# Minibinder mutations against a Devosia AraC/XylS-type protein

The target is an HTH araC/xylS-type domain-containing protein from unclassified Devosia.

Target sequence: MNMLDMRANEVETQLVDAVAAALKSRLARPIPAYLRRDRRGSGGLAAWQENRVARHIVDNADRPLRVSKLADLAGLSSSHFSRAFRASFGLSPHKMLAHHRIMQAKHLLLSTDLPLSEIASACGYVDQSHFSRRFHRHTSTSPGRWRRDHQCPPISKGQVHA

Starting binder: MSYSELVRLLREAAEEGAESHVLVDGREARVAFRKDEDDGTYVADVYLEGRRYELNQYTIFIMLVRAAERQ

This is the structural model for those sequences.
């Protein structure tokens, strides 16, 4: 574990705390009874199932996704799980993994000088060409161009970037 | 909190154009919510110590799950 990984963990904790604090007043609002009624009857996952499968996708993002493993964690058959996952999240497990991998790639593109091939490998892509196509699909630009467009010049003392 | 509850909160915040100034570990942060025009997901922009961090609804959910498991 290097210093960049430790710094990223600290920033992640601060980011999640900021978002949670910003949502706090909305969490206190009463939920109308019709919104609390039997959402599970629509075929979705329960909250504990959502949490367990999302955790697994994140912890194993650098390797191939096994839908049978996710189904086991949720206590469901694979076919039932696939339908319930889509009902809850609005996309497939593979698409959720793709979104997470792209977020990881953006962080590596900005926080490191790693070549694109190493970023591709770290995010679970088979090679740089595959990574570039998936990245373009999500961001409408290549990873190299995206990095150049989002790189800041050397930071001026005391200046806040807008 | 379920994923659908999180998405509802993010949608409401984005529709209201909500911005919040919060303290995180003694540091000021500004959080703004929006809908991403390209993929339709909801996004939080977190401004912290002179940097802007973009977090989509999936990332926010996963980060909240990880935080809950730590404590």
């Amino acid at each position: 574990m290097n210093m960049l990984d430790m710094r990223a963990n600290e920033v992640e904790t601060q980011l999640v705390d900021a978002v949670a604090a910003a949502l706090k007043s909305r969490l206190a609002r009463p939920i109308p009874a019709y919104l609390r009624r039997d959402r599970r009857g629509s075929g979705g996952l329960a909250a504990w199932q959502e949490n367990r499968v999302a955790r697994h996708i994140v912890d194993n993002a650098d390797r191939p996704l096994r839908v049978s493993k996710l189904a086991d964690l949720a206590g469901l058959s694979s076919s039932h799980f696939s339908r319930a996952f889509r009902a809850s999240f609005g996309l497939s497990p593979h698409k959720m993994l793709a979104h997470h991998r792209i977020m990881q790639a953006k962080h590596l593109l900005l926080s490191t000088d790693l070549p694109l091939s190493e970023i591709a490998s770290a995010c679970g892509y088979v090679d740089q060409s595959h990574f570039s196509r998936r990245f373009h699909r999500h961001t409408s630009t290549s990873p190299g161009r995206w990095r150049r467009d989002h790189q800041c010049p050397p930071i001026s003392k005391g200046q806040v970037h807008a | 909190m379920s994923y659908s509850e999180l998405v509802r909160l993010l949608r409401e915040a984005a529709e209201e154009g909500a911005e919040s100034h919060v303290l995180v570990d003694g540091r000021e942060a500004r959080v703004a919510f929006r809908k991403d025009e390209d993929d339709g997901t909801y996004v939080a922009d977190v401004y912290l110590e002179g940097r802007r961090y973009e977090l989509n609804q999936y990332t926010i959910f996963i980060m909240l799950v990880r935080a809950a498991e730590r404590q």

All structures and binding effects here are computed predictions, not laboratory measurements.

## The two helices and strand 4

The first candidate puts valine in place of the binder's Leu9 and proline in place of Tyr53, and predicted affinity decreases. Val9 still meets target Arg26 and Leu27, but Pro53 keeps only Leu15, giving up Val11, and the binder shifts. Proline lacks a backbone NH and may disturb strand 4.

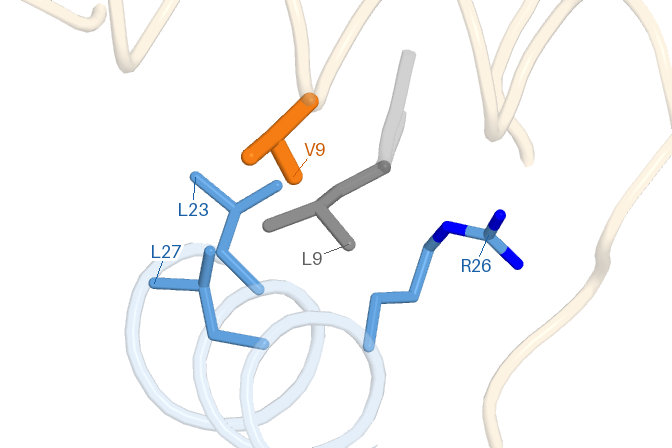
Valine in place of Leu9 near target Leu23, Arg26 and Leu27, with the old side chain gray, the new one orange and the target blue. Each close-up shows one of several predicted models, with close polar atoms joined by dashes; a bond that most other predictions lack is treated as absent in the text.

Arginine in place of Tyr58 and glutamine in place of Phe61 bring a large predicted loss. The original rings lie against target Leu91 and His99, and Glu50, Ala54 and Phe89, respectively. The candidate cannot be placed reliably, so new contacts are unknown, but polar groups probably suit this largely nonpolar patch poorly.

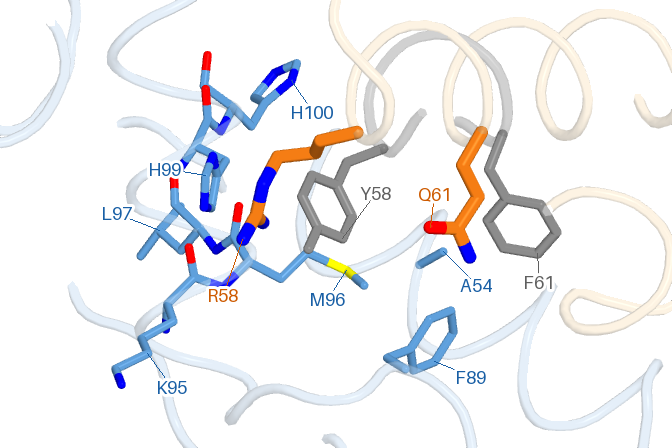
Arg58 and Gln61, overlaid on the earlier pose, near target Ala54, Phe89, Met96 and His99.

With leucine in place of Met63 and lysine in place of Arg66, the binder is predicted to bind far better and becomes the incumbent. Position 63 still touches target Glu12 and Val16, while 66 retains its Glu12 salt bridge and Val58 contact. Nearby, binder Ile62 gains target Met96 and His100, and binder Val65 gains Arg55, suggesting that helix 2 seats more closely.

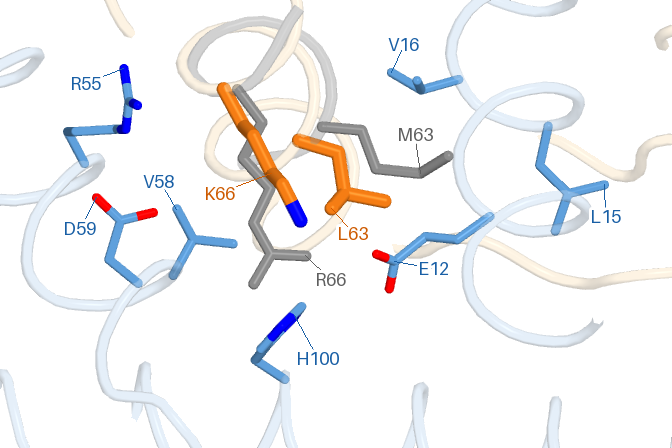
Leucine in place of Met63 and lysine in place of Arg66, near target Glu12, Val16 and Val58.

Predicted affinity decreases sharply with tryptophan in place of Tyr53 and serine in place of Leu55. The larger ring keeps target Val11 and Leu15 but loses His107, and serine only grazes Leu15, which leucine covered. Exposing that hydrophobic side chain may be costly.

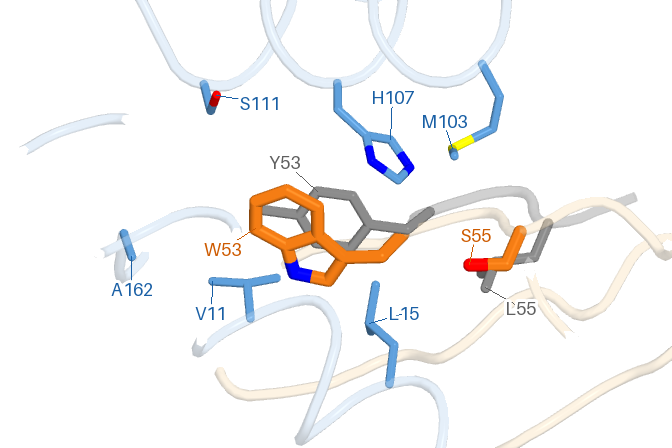
Tryptophan in place of Tyr53 and serine in place of Leu55, near target Val11, Leu15 and His107.

## The Phe89 patch and the polar rim

Phenylalanine in place of both Tyr3 and Tyr58 gives a predicted loss. Phe3 preserves the backbone hydrogen bond to target Glu50 and the packing on Phe89. Phe58 keeps Leu91 and Met96 but loses His99, hinting that tyrosine's hydroxyl helps reach the histidine.

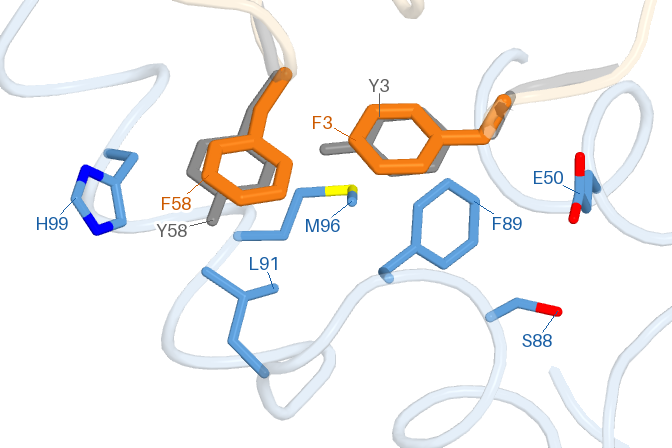
Phenylalanine in place of Tyr3 and Tyr58, near target Glu50, Phe89, Met96 and His99.

Pairing phenylalanine in place of Tyr3 with alanine in place of Glu69 leaves predicted affinity about unchanged. Position 3 keeps its contacts, and Ala69 still touches target Arg55 without the former salt bridge. That ion pair appears dispensable, but the incumbent stays.

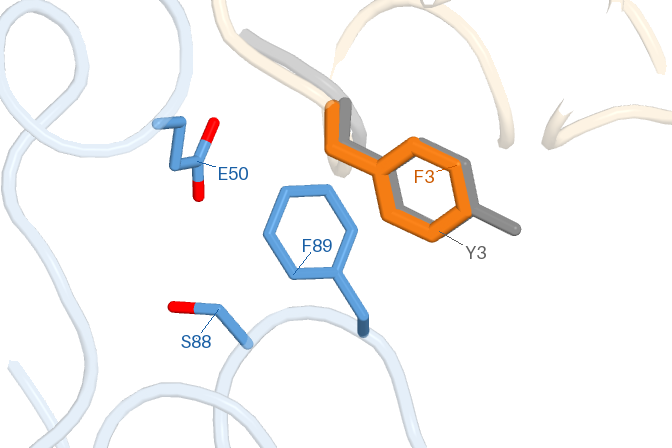
Phenylalanine in place of Tyr3, beside target Glu50, Ser88 and Phe89.

Lysine in place of Glu5 and serine in place of Ala13 also make little predicted difference. Position 5, previously without a stable partner, brushes target Ile31, and Ser13 adds a hydrogen bond to alanine's packing on Arg26. Competition from water may limit that bond's value.

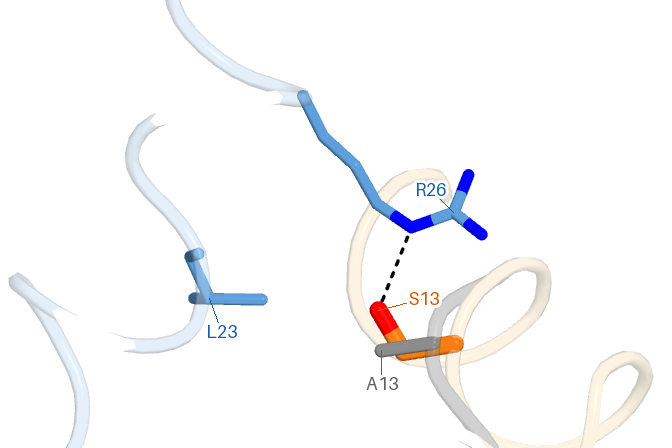
Serine in place of Ala13, beside target Leu23 and Arg26.

A candidate with alanine in place of Val24 and valine in place of Glu69 is predicted to bind worse. Ala24 retains target Gln14, Asp17 and Ala18, while Val69 touches Arg55 but cannot form a salt bridge. Alanine also lacked that bridge, so the contacts explain little; valine's weak helix preference might contribute.

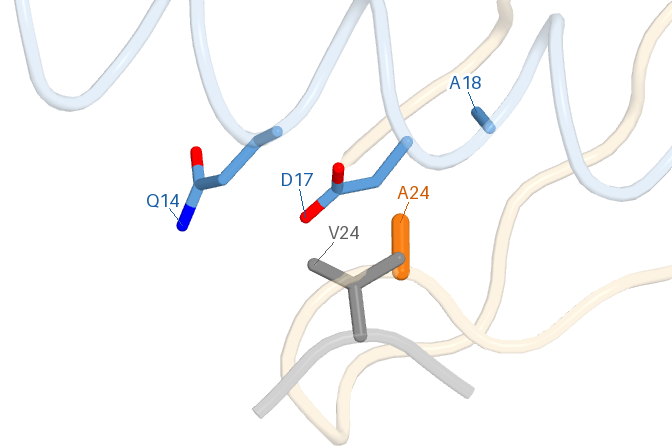
Alanine in place of Val24, beside target Gln14, Asp17 and Ala18.

## The sheet and its flanking helices

A large predicted loss follows alanine in place of Glu16 and methionine in place of Val46. Glu16 formed salt bridges with target Arg26 and Arg29, whereas alanine scarcely reaches Arg26. Met46 adds Ala18 to the existing Leu15 contact. Lost charge pairing is a plausible cause, though methionine could also crowd the sheet.

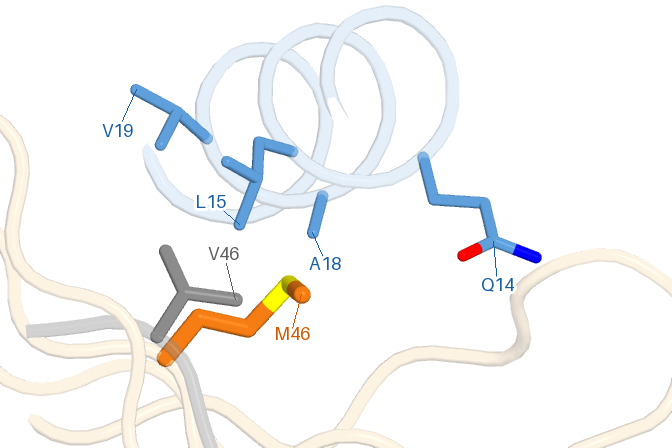
Methionine in place of Val46, near target Leu15, Ala18 and Val19.

With glutamate in place of Leu48 and alanine in place of Tyr58, predicted affinity decreases steeply. Leucine's packing on target Gln14 dwindles to marginal contact with Gln14 and Leu15. Ala58 gives up Leu91 and His99 and hardly meets Met96. Both mutations remove hydrophobic surface, so either could be responsible.

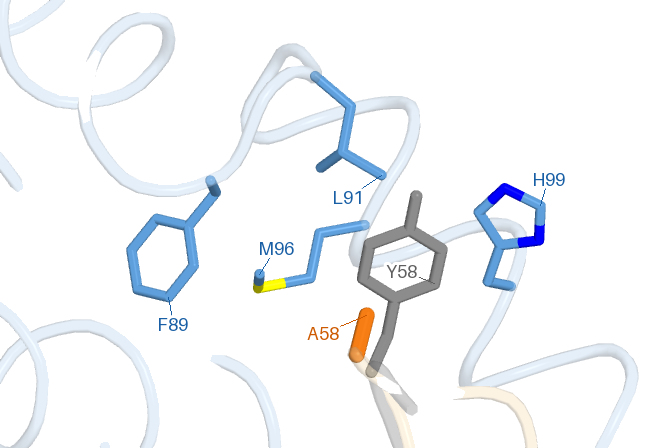
Alanine in place of Tyr58, near target Leu91, Met96 and His99.

The binder is predicted to bind far worse with tryptophan in place of Phe61 and aspartate in place of Lys66. Trp61 leaves target Glu50, Ala54 and Phe89 for Asn51, perhaps because it is too large. Asp66 abandons Glu12 and Val58 and pairs with Arg55, consistent with repulsion from Glu12.

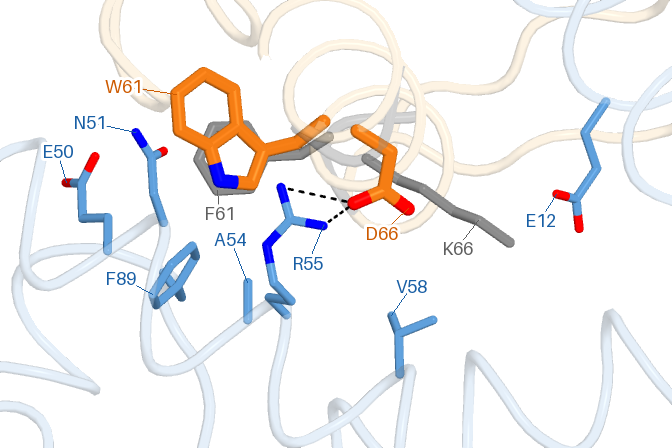
Tryptophan in place of Phe61 and aspartate in place of Lys66, near target Glu12, Asn51, Arg55 and Phe89.

Methionine in place of Tyr3 and tryptophan in place of Val22 produce a large predicted loss. Met3 maintains the contacts with target Glu50 and Phe89. Trp22 keeps Ala21 and Ala22 but loses Ala18, and binder Ser20 also leaves Ala22. A bulky ring may hold the strand away from this flat, alanine-rich surface.

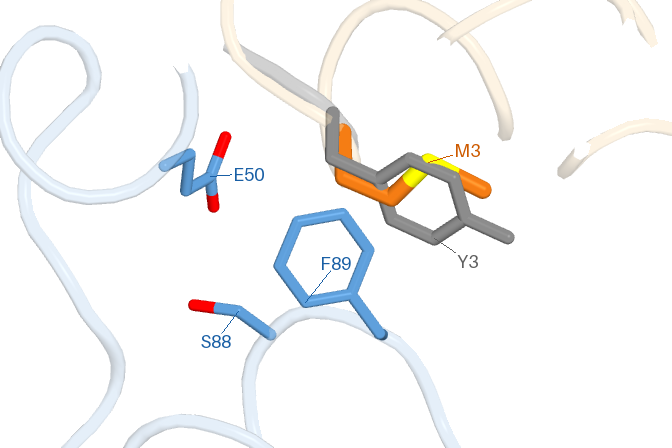
Methionine in place of Tyr3, beside target Glu50, Ser88 and Phe89.

Predicted affinity decreases when phenylalanine in place of Tyr3 accompanies proline in place of Ala29. Phe3 again keeps its partners, and Pro29 rests more fully on target Ala18 than alanine did. These contacts do not account for the loss, although proline may strain strand 2.

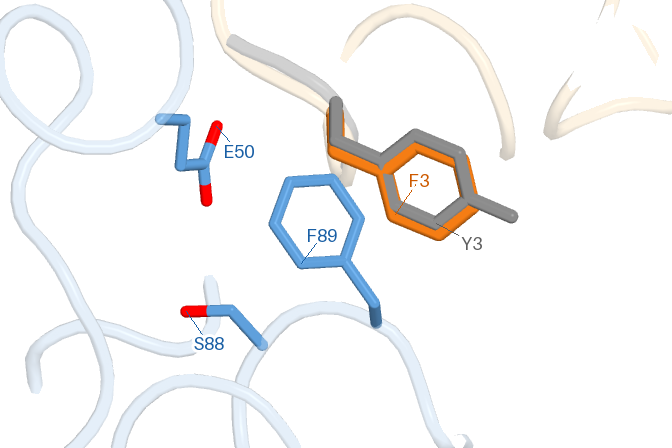
Phenylalanine in place of Tyr3, near target Glu50 and Phe89.

## The N-terminus and helix 2

Phenylalanine in place of Tyr3 with methionine in place of Leu63, restoring the starting residue, yields a predicted loss. Phe3 trades its backbone hydrogen bond for packing on target Glu50 and Ala54, while keeping Phe89. Met63 holds Val16 but loses Glu12, and binder Val65 releases Arg55. This fits a role for Leu63 in the earlier gain, without isolating it.

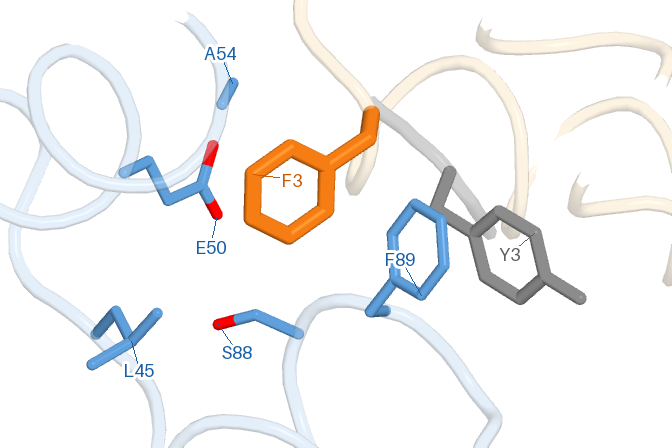
Phenylalanine in place of Tyr3, near target Glu50, Ala54 and Phe89.

Arginine in place of Ser2 and asparagine in place of Val24 are roughly neutral for predicted affinity. Serine only skimmed target Ala47 and Glu50; arginine lies against Ala47, forms a salt bridge with Glu50 and hydrogen-bonds to the Leu45 backbone. Asn24 keeps Asp17 but loses Gln14 and Ala18, so the mutations may offset each other.

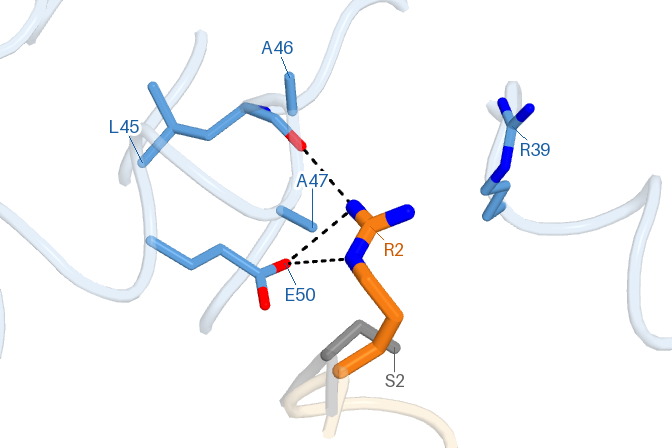
Arginine in place of Ser2, near target Leu45, Ala47 and Glu50.

Leucine in place of Ile62 and alanine in place of Glu69 give a predicted gain, and this candidate becomes the incumbent. Leu62 retains target Val58, Met96 and His100 and adds Ala54 and Ile57, while Ala69 again touches Arg55 without a salt bridge. Since Ala69 appeared in a neutral pair, leucine's fuller packing is the likelier cause, though both residues favor helices.

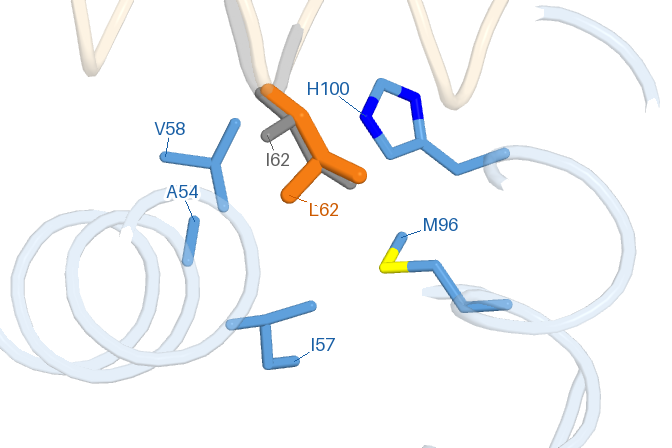
Leucine in place of Ile62, among target Ala54, Ile57, Val58, Met96 and His100.

## The interface as a whole

The best design carries Leu62, Leu63, Lys66 and Ala69, all in helix 2, and is predicted to bind far better than the start, with a confidently modelled interface.

Final binder: MSYSELVRLLREAAEEGAESHVLVDGREARVAFRKDEDDGTYVADVYLEGRRYELNQYTIFLLLVKAAARQ

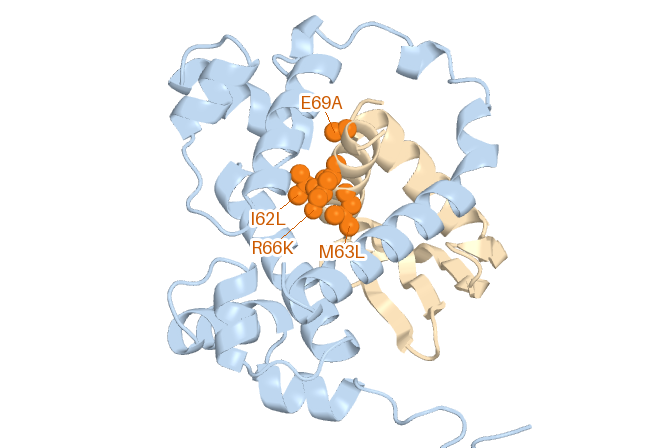
The final complex, with the target pale blue, the binder pale orange and the mutated side chains as orange spheres.

Because mutations came in pairs, individual preferences remain inferences. The predictions favor a closely fitted helix 2: binder Tyr58 against target Leu91, Met96 and His99, Phe61 against Ala54 and Phe89, Leu62 against Ile57 and Val58, and Leu63 against Val16. On the sheet, they favor binder Tyr53 and Leu55 over target Leu15, Leu48 against Gln14, and compact Val22 against the alanines.

Favored charges are binder Lys66 beside target Glu12 and binder Glu16 beside Arg26 and Arg29; position 69 needs none. The predictions argue against proline in the strands, tryptophan at binder positions 22, 53 or 61, an acid at 66, and small or polar replacements for the central hydrophobic residues.